Side-chain swaps in a minibinder for a plasmid stabilization protein

The target was a bacterial plasmid stabilization protein. Its site combined strands bearing hydrophobic side chains with neighboring helices that mixed nonpolar residues and lysines.

Target sequence: MYRIVLSERFQKELKKKIKQDPKLWQKVTKTLKLLSKDINHPSLRLHKLSGRNNWSVSVSKSYRIMINLDNGIIFCVKSGTHEEVY

Starting 76-residue minibinder: SLEDKVQEQIEKVKKQLKEVDGMSKEEVIFMIQMLVKIVEDSEFDGSEVEALEAMSKEELISIAKKLAKEYLEQNQ

All structures and binding changes were computed, not measured. The binder's first helix lay along the target's strands, while its second helix and the following loop mainly met the target's helices. Each design was made from the current lead, initially the starting sequence.

The first design was Gly46Lys/Ser47Val/Glu48Ile. The backbone of binder Gly46 had hydrogen-bonded to target Gln26, while Ser47 and Glu48 grazed the target around Trp25. Against the current lead, the variant lost heavily on predicted affinity. No reliable pose emerged. The loop may have needed glycine's flexibility, but that swap was not isolated.

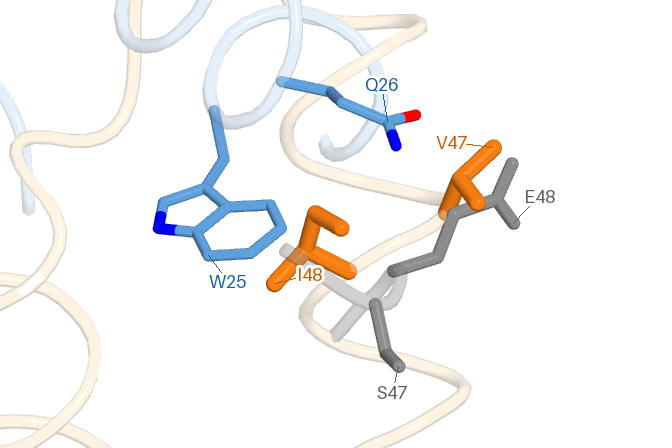
Ser47Val/Glu48Ile overlaid on the earlier pose near target Trp25 and Gln26, with old side chains gray, new ones orange and target residues blue. Only one of the repeated predictions is pictured each time, with dashes for its possible hydrogen bonds; a bond that most other predictions lack is treated as absent in the text.

Glu48Thr replaced only the glutamate that skimmed target Trp25 and Gln26. This swap tended to improve modelled binding, and the design became the current lead. Thr48 rested against target Gln26, and binder Asp45 gained a salt bridge to target Lys33, suggesting that the shorter side chain let the loop settle.

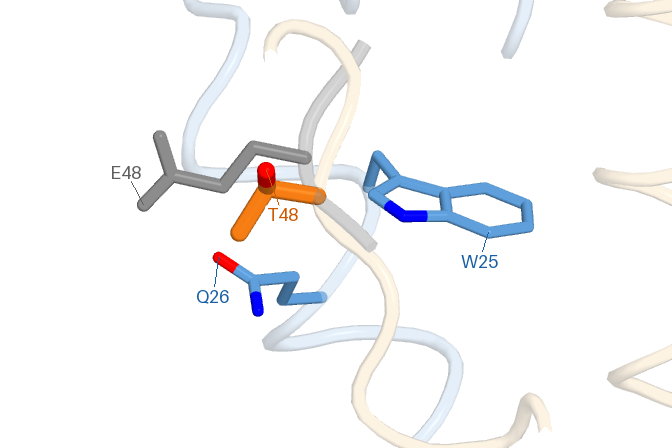
Glu48Thr beside target Trp25 and Gln26.

Lys5Leu/Lys12Thr/Val36Tyr altered residues that had touched, respectively, target Phe75, Glu8 and Gln11, and Trp25 and Lys33. The computed binding outlook was strongly negative. The binder could not be placed with confidence; losing the salt bridge to target Glu8 and crowding by tyrosine were both possible causes.

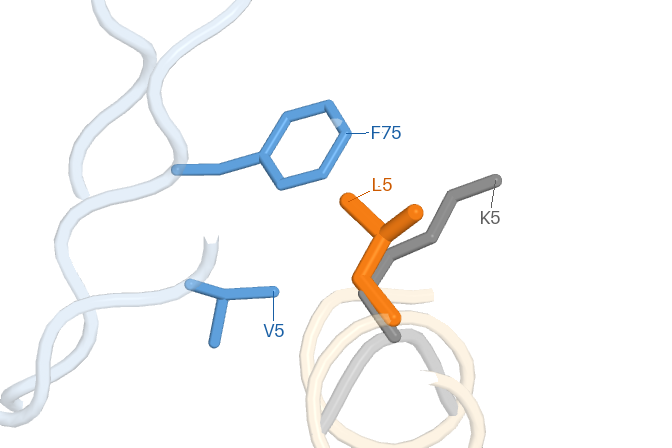
Lys5Leu overlaid on the earlier pose near target Val5 and Phe75.

In Lys5Met/Gln9Glu/Glu40Ile, the old glutamine had hydrogen-bonded to the backbone of target Ile4 and Leu6, while the lysine met target Phe75 and the glutamate Met1. These changes sharply decreased predicted affinity. Met5 and Ile40 kept their partners, but Glu9 lost the bond to target Ile4. Glutamate lacks glutamine's hydrogen-bond donor, which may have mattered along this strand.

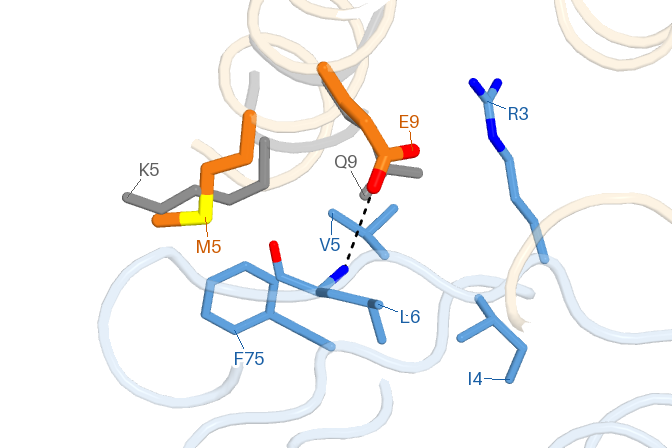
Gln9Glu/Lys5Met with target Ile4, Val5, Leu6 and Phe75.

Next came Glu3Lys/Phe30Asp/Met34Gln. Binder Glu3 had touched target Ile73, Phe30 had covered target Gln11 and Lys15, and Met34 had met target Leu6 and Gln11. Expected affinity worsened greatly. There was no dependable pose, but putting polar groups in place of the second helix's hydrophobic ones was a plausible cause.

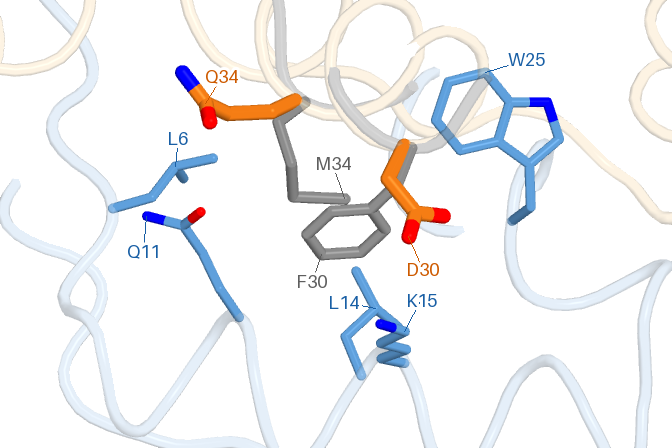
Met34Gln/Phe30Asp overlaid on the earlier pose near target Leu6, Gln11, Leu14 and Lys15.

Phe30Tyr added a hydroxyl to the ring lying against target Gln11 and Lys15. Once it was made, the binder was predicted to grip far more loosely than the current lead. Its placement was too uncertain to show why, though the hydroxyl may have lacked room or a partner.

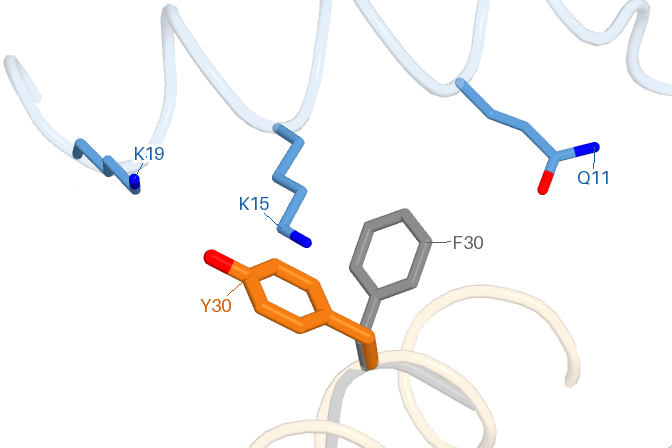
Phe30Tyr overlaid on the earlier pose near target Gln11, Lys15 and Lys19.

Glu3Lys alone reversed the charge of a residue resting on target Ile73. The variant tied with the current lead on predicted affinity. Lys3 only brushed target Asn71 and Ile73, and this tolerance pointed to Phe30Asp, Met34Gln or both as the source of the earlier loss.

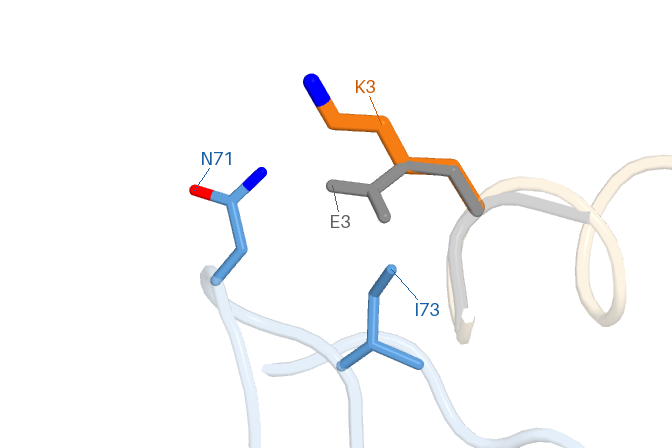
Glu3Lys near target Asn71 and Ile73.

Glu3Asp kept the charge but shortened the same side chain beside target Ile73. It tended to leave modelled binding alone. Asp3 scarcely reached target Asn71 and Ile73, so close packing here seemed dispensable.

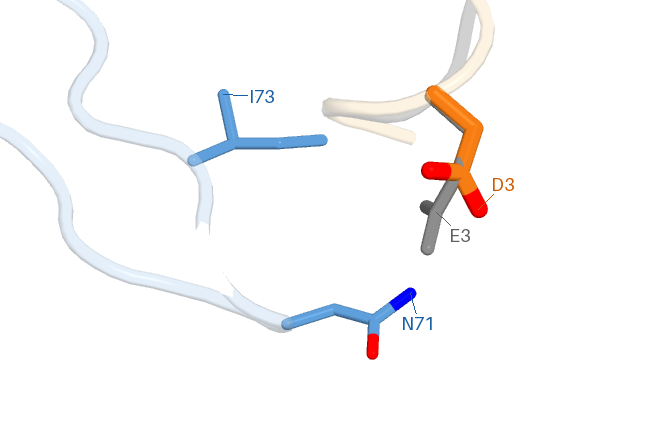
Glu3Asp near target Asn71 and Ile73.

Leu2Ile/Ile32Asn/Ser47Asp followed. Binder Leu2 had nestled among target Asn68, Leu69, Asp70, Ile73 and Phe75; Ile32 had no stable target contact, and Ser47 grazed target Trp25 and Gln26. The predicted outlook was strongly negative. Ile2 lost target Asn68 and Leu69, and binder Val6 lost its packing. The first helix may have been displaced, or Asn32 may have disturbed the binder's own fold.

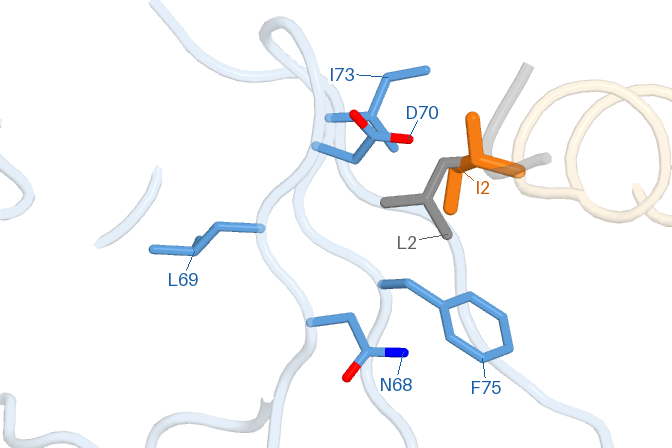
Leu2Ile among target Asn68, Leu69, Asp70, Ile73 and Phe75.

Asp45Gln neutralized the loop residue paired with target Lys33. The change did not appreciably alter computed affinity. Gln45 still leaned on that lysine, and binder Lys37 gained a hydrogen bond to the backbone of target Trp25. The salt bridge was apparently either minor or compensated.

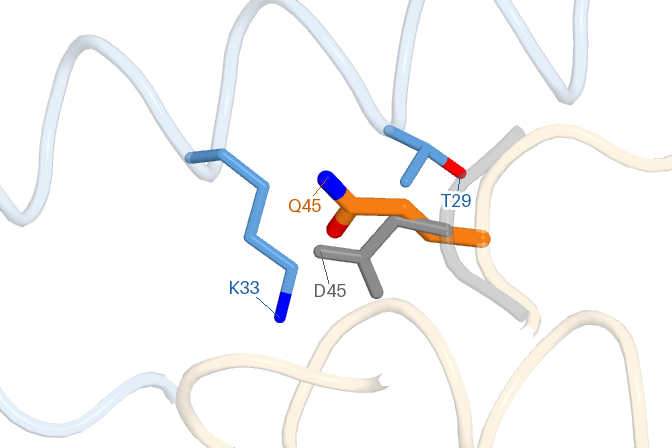
Asp45Gln near target Thr29 and Lys33.

In Val6Glu/Ile32Val/Glu40Ile, the old valine had sat against target Arg3, Val5 and Ile73, the isoleucine had no steady target partner, and the glutamate touched target Met1. Predicted affinity fell steeply. The pose shifted, Glu6 made no lasting contact, and the loop lost its bonds to target Gln26 and its salt bridges to target Lys33 and Lys37. A charge probably suited the valine's largely nonpolar seat poorly, though the other swaps could have contributed.

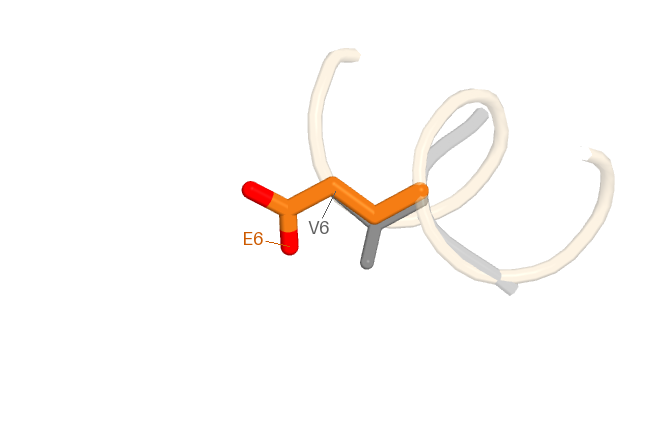
Val6Glu, with the old binder laid onto the new pose.

Asp45Ser put a small hydroxyl side chain in place of the acid bridging to target Lys33. With this swap, the binder was expected to grip about as tightly as the current lead. Ser45 merely skirted target Trp25, Gln26 and Thr29, again suggesting that the bridge was optional.

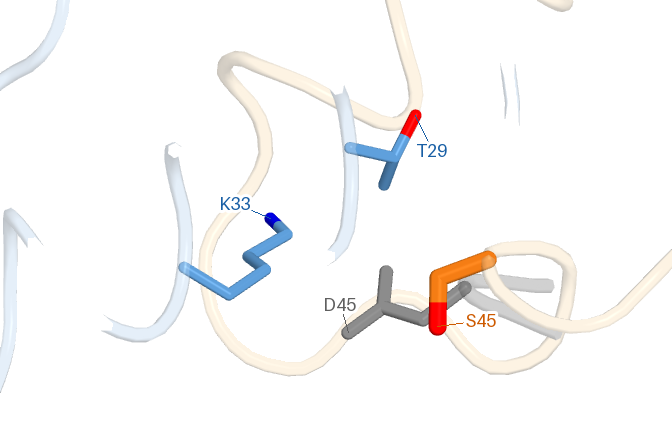
Asp45Ser near target Thr29 and Lys33.

Gln33Leu/Lys37Leu/Asp45Gln came next. Binder Gln33 had touched target Trp25, and Asp45 target Lys33. Binder Lys37 had lain among target Leu6, Leu14, Val28 and Leu32, hydrogen-bonding to Thr29. The variant won on predicted affinity and became the current lead. Leu33 reached target Ile18 as well as Trp25, Leu37 occupied much of the lysine's pocket, and binder Met34 gained target Leu14. Since Asp45Gln alone had been neutral, the leucines probably helped, by adding nonpolar contact or sparing the burial of a charge, but their shares could not be separated.

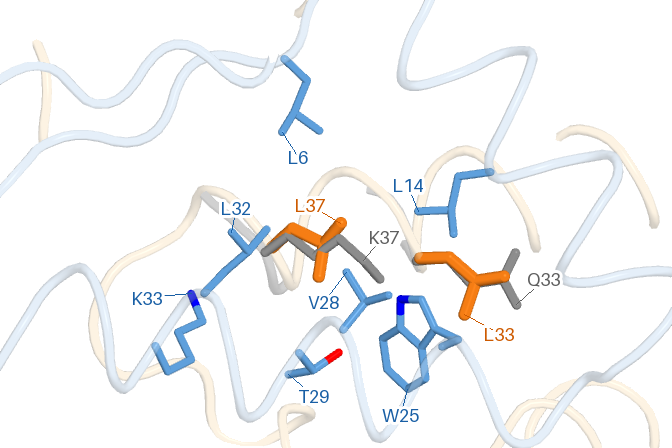
Lys37Leu/Gln33Leu with target Leu6, Leu14, Trp25, Val28 and Leu32.

Glu40Lys reversed a loop charge that lay against target Met1. The swap tended to leave predicted binding unchanged. Lys40 lightly touched target Tyr2 and Arg3, and binder Val6 lost that arginine, suggesting that these contacts counted for little.

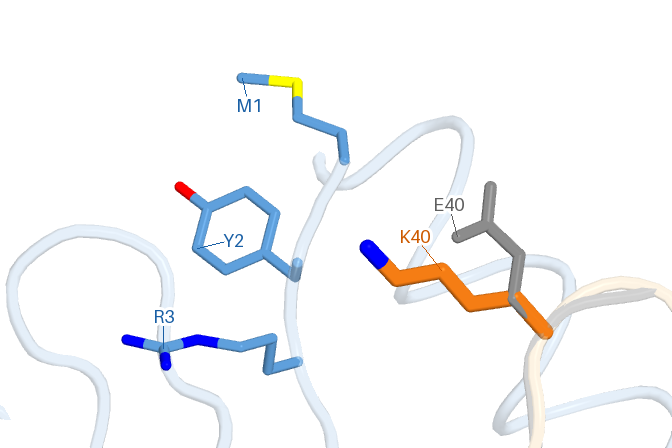
Glu40Lys near target Met1, Tyr2 and Arg3.

Glu3Trp/Lys5Ile/Leu33Ile changed an acid now bridged to target Arg3, a lysine on target Phe75, and a leucine on target Ile18 and Trp25. The computed outlook was neutral. Trp3 gave up the bridge, Ile5 added target Val5, and Ile33 kept the leucine's partners. Binder Phe30 traded target Gln11 for Ile18 and Lys19. Isoleucine seemed an adequate substitute at position 33, although opposing effects could have cancelled.

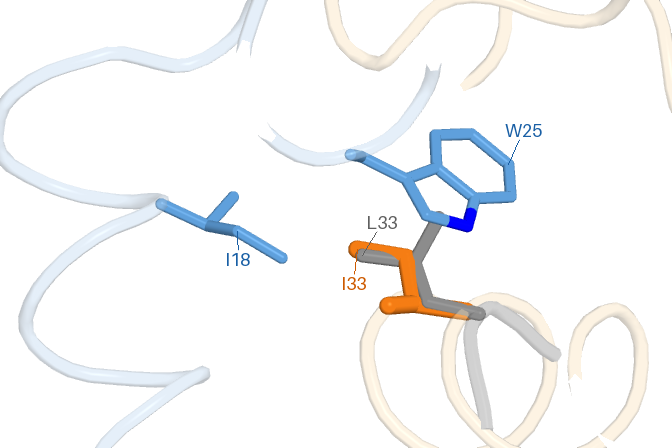
Leu33Ile beside target Ile18 and Trp25.

Leu2Val/Leu33Met/Ser47Val replaced the leucine on target Asn68, Asp70, Ile73 and Phe75, the leucine on target Ile18 and Trp25, and a serine barely in contact. Together these swaps left predicted affinity about the same. Val2 kept only target Asp70 and Ile73, and binder Glu3 and Val6 also shed contacts. Met33 retained its partners, while binder Val47, Val49 and Leu52 gathered on target Trp25, perhaps offsetting those losses.

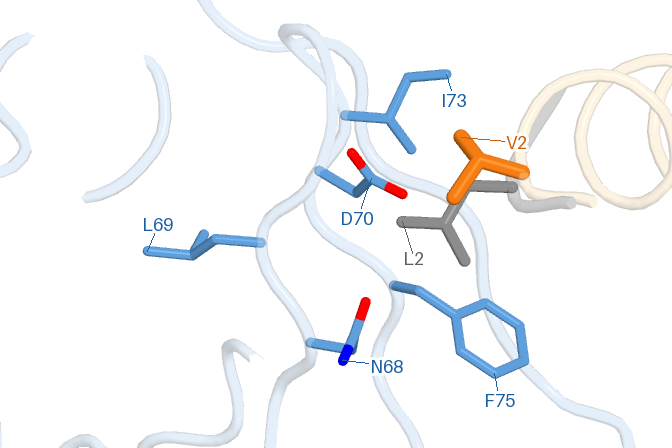
Leu2Val near target Asn68, Asp70, Ile73 and Phe75.

Lys5Leu alone removed the charge from the side chain on target Phe75. Modelled affinity was maintained. Leu5 lay against the same ring, which presumably accepted either leucine or the hydrocarbon stem of lysine.

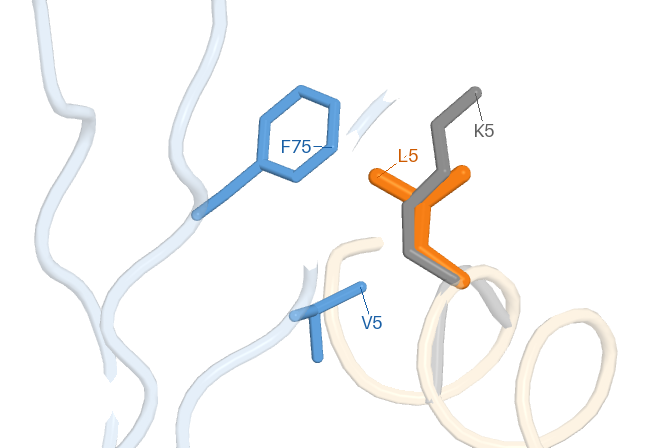
Lys5Leu beside target Val5 and Phe75.

Gln45Asn shortened the amide resting on target Lys33. The resulting binder was predicted to hold about as tightly as the current lead. Asn45 only grazed target Thr29 and Lys33, consistent with an undemanding position.

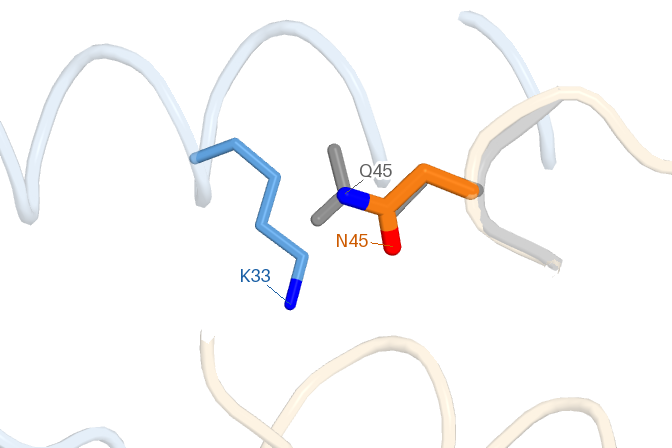
Gln45Asn near target Lys33.

The best design overall carried Gln33Leu/Lys37Leu/Asp45Gln/Glu48Thr and ranked far above the start in predicted binding, with a confidently modelled interface.

Final sequence: SLEDKVQEQIEKVKKQLKEVDGMSKEEVIFMILMLVLIVEDSEFQGSTVEALEAMSKEELISIAKKLAKEYLEQNQ

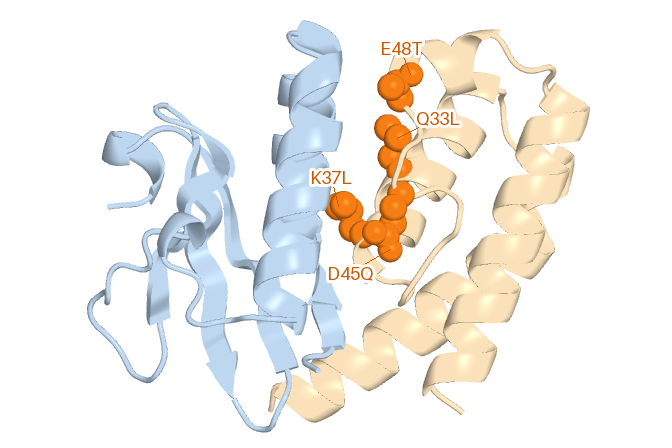
The final complex, with the target pale blue, the binder pale orange and side chains differing from the start as orange spheres.

The predictions favored a hydrophobic face on the binder's second helix: Leu37 among target Leu6, Val28 and Leu32, Met34 and Ile38 beside target Leu6, and leucine, isoleucine or methionine at position 33 against target Ile18 and Trp25. At binder position 30 they strongly preferred phenylalanine to tyrosine. Along the target's strands, they favored nonpolar residues at binder positions 2 and 6, with Gln9 bonding to the target's backbone. In the binder's loop they preferred Thr48 to glutamate, whereas positions 3, 5 and 45 accepted varied side chains.

Besides Phe30Tyr, the predictions argued against combinations that put acids at binder positions 6, 9 or 30, made Met34 polar, or replaced Lys12, Ile32, Val36 or Gly46, although none of those swaps was tested alone. The favored binder kept nonpolar side chains over the target's nonpolar patches and paired its charges with target Arg3, Glu8, Lys19 and Lys37.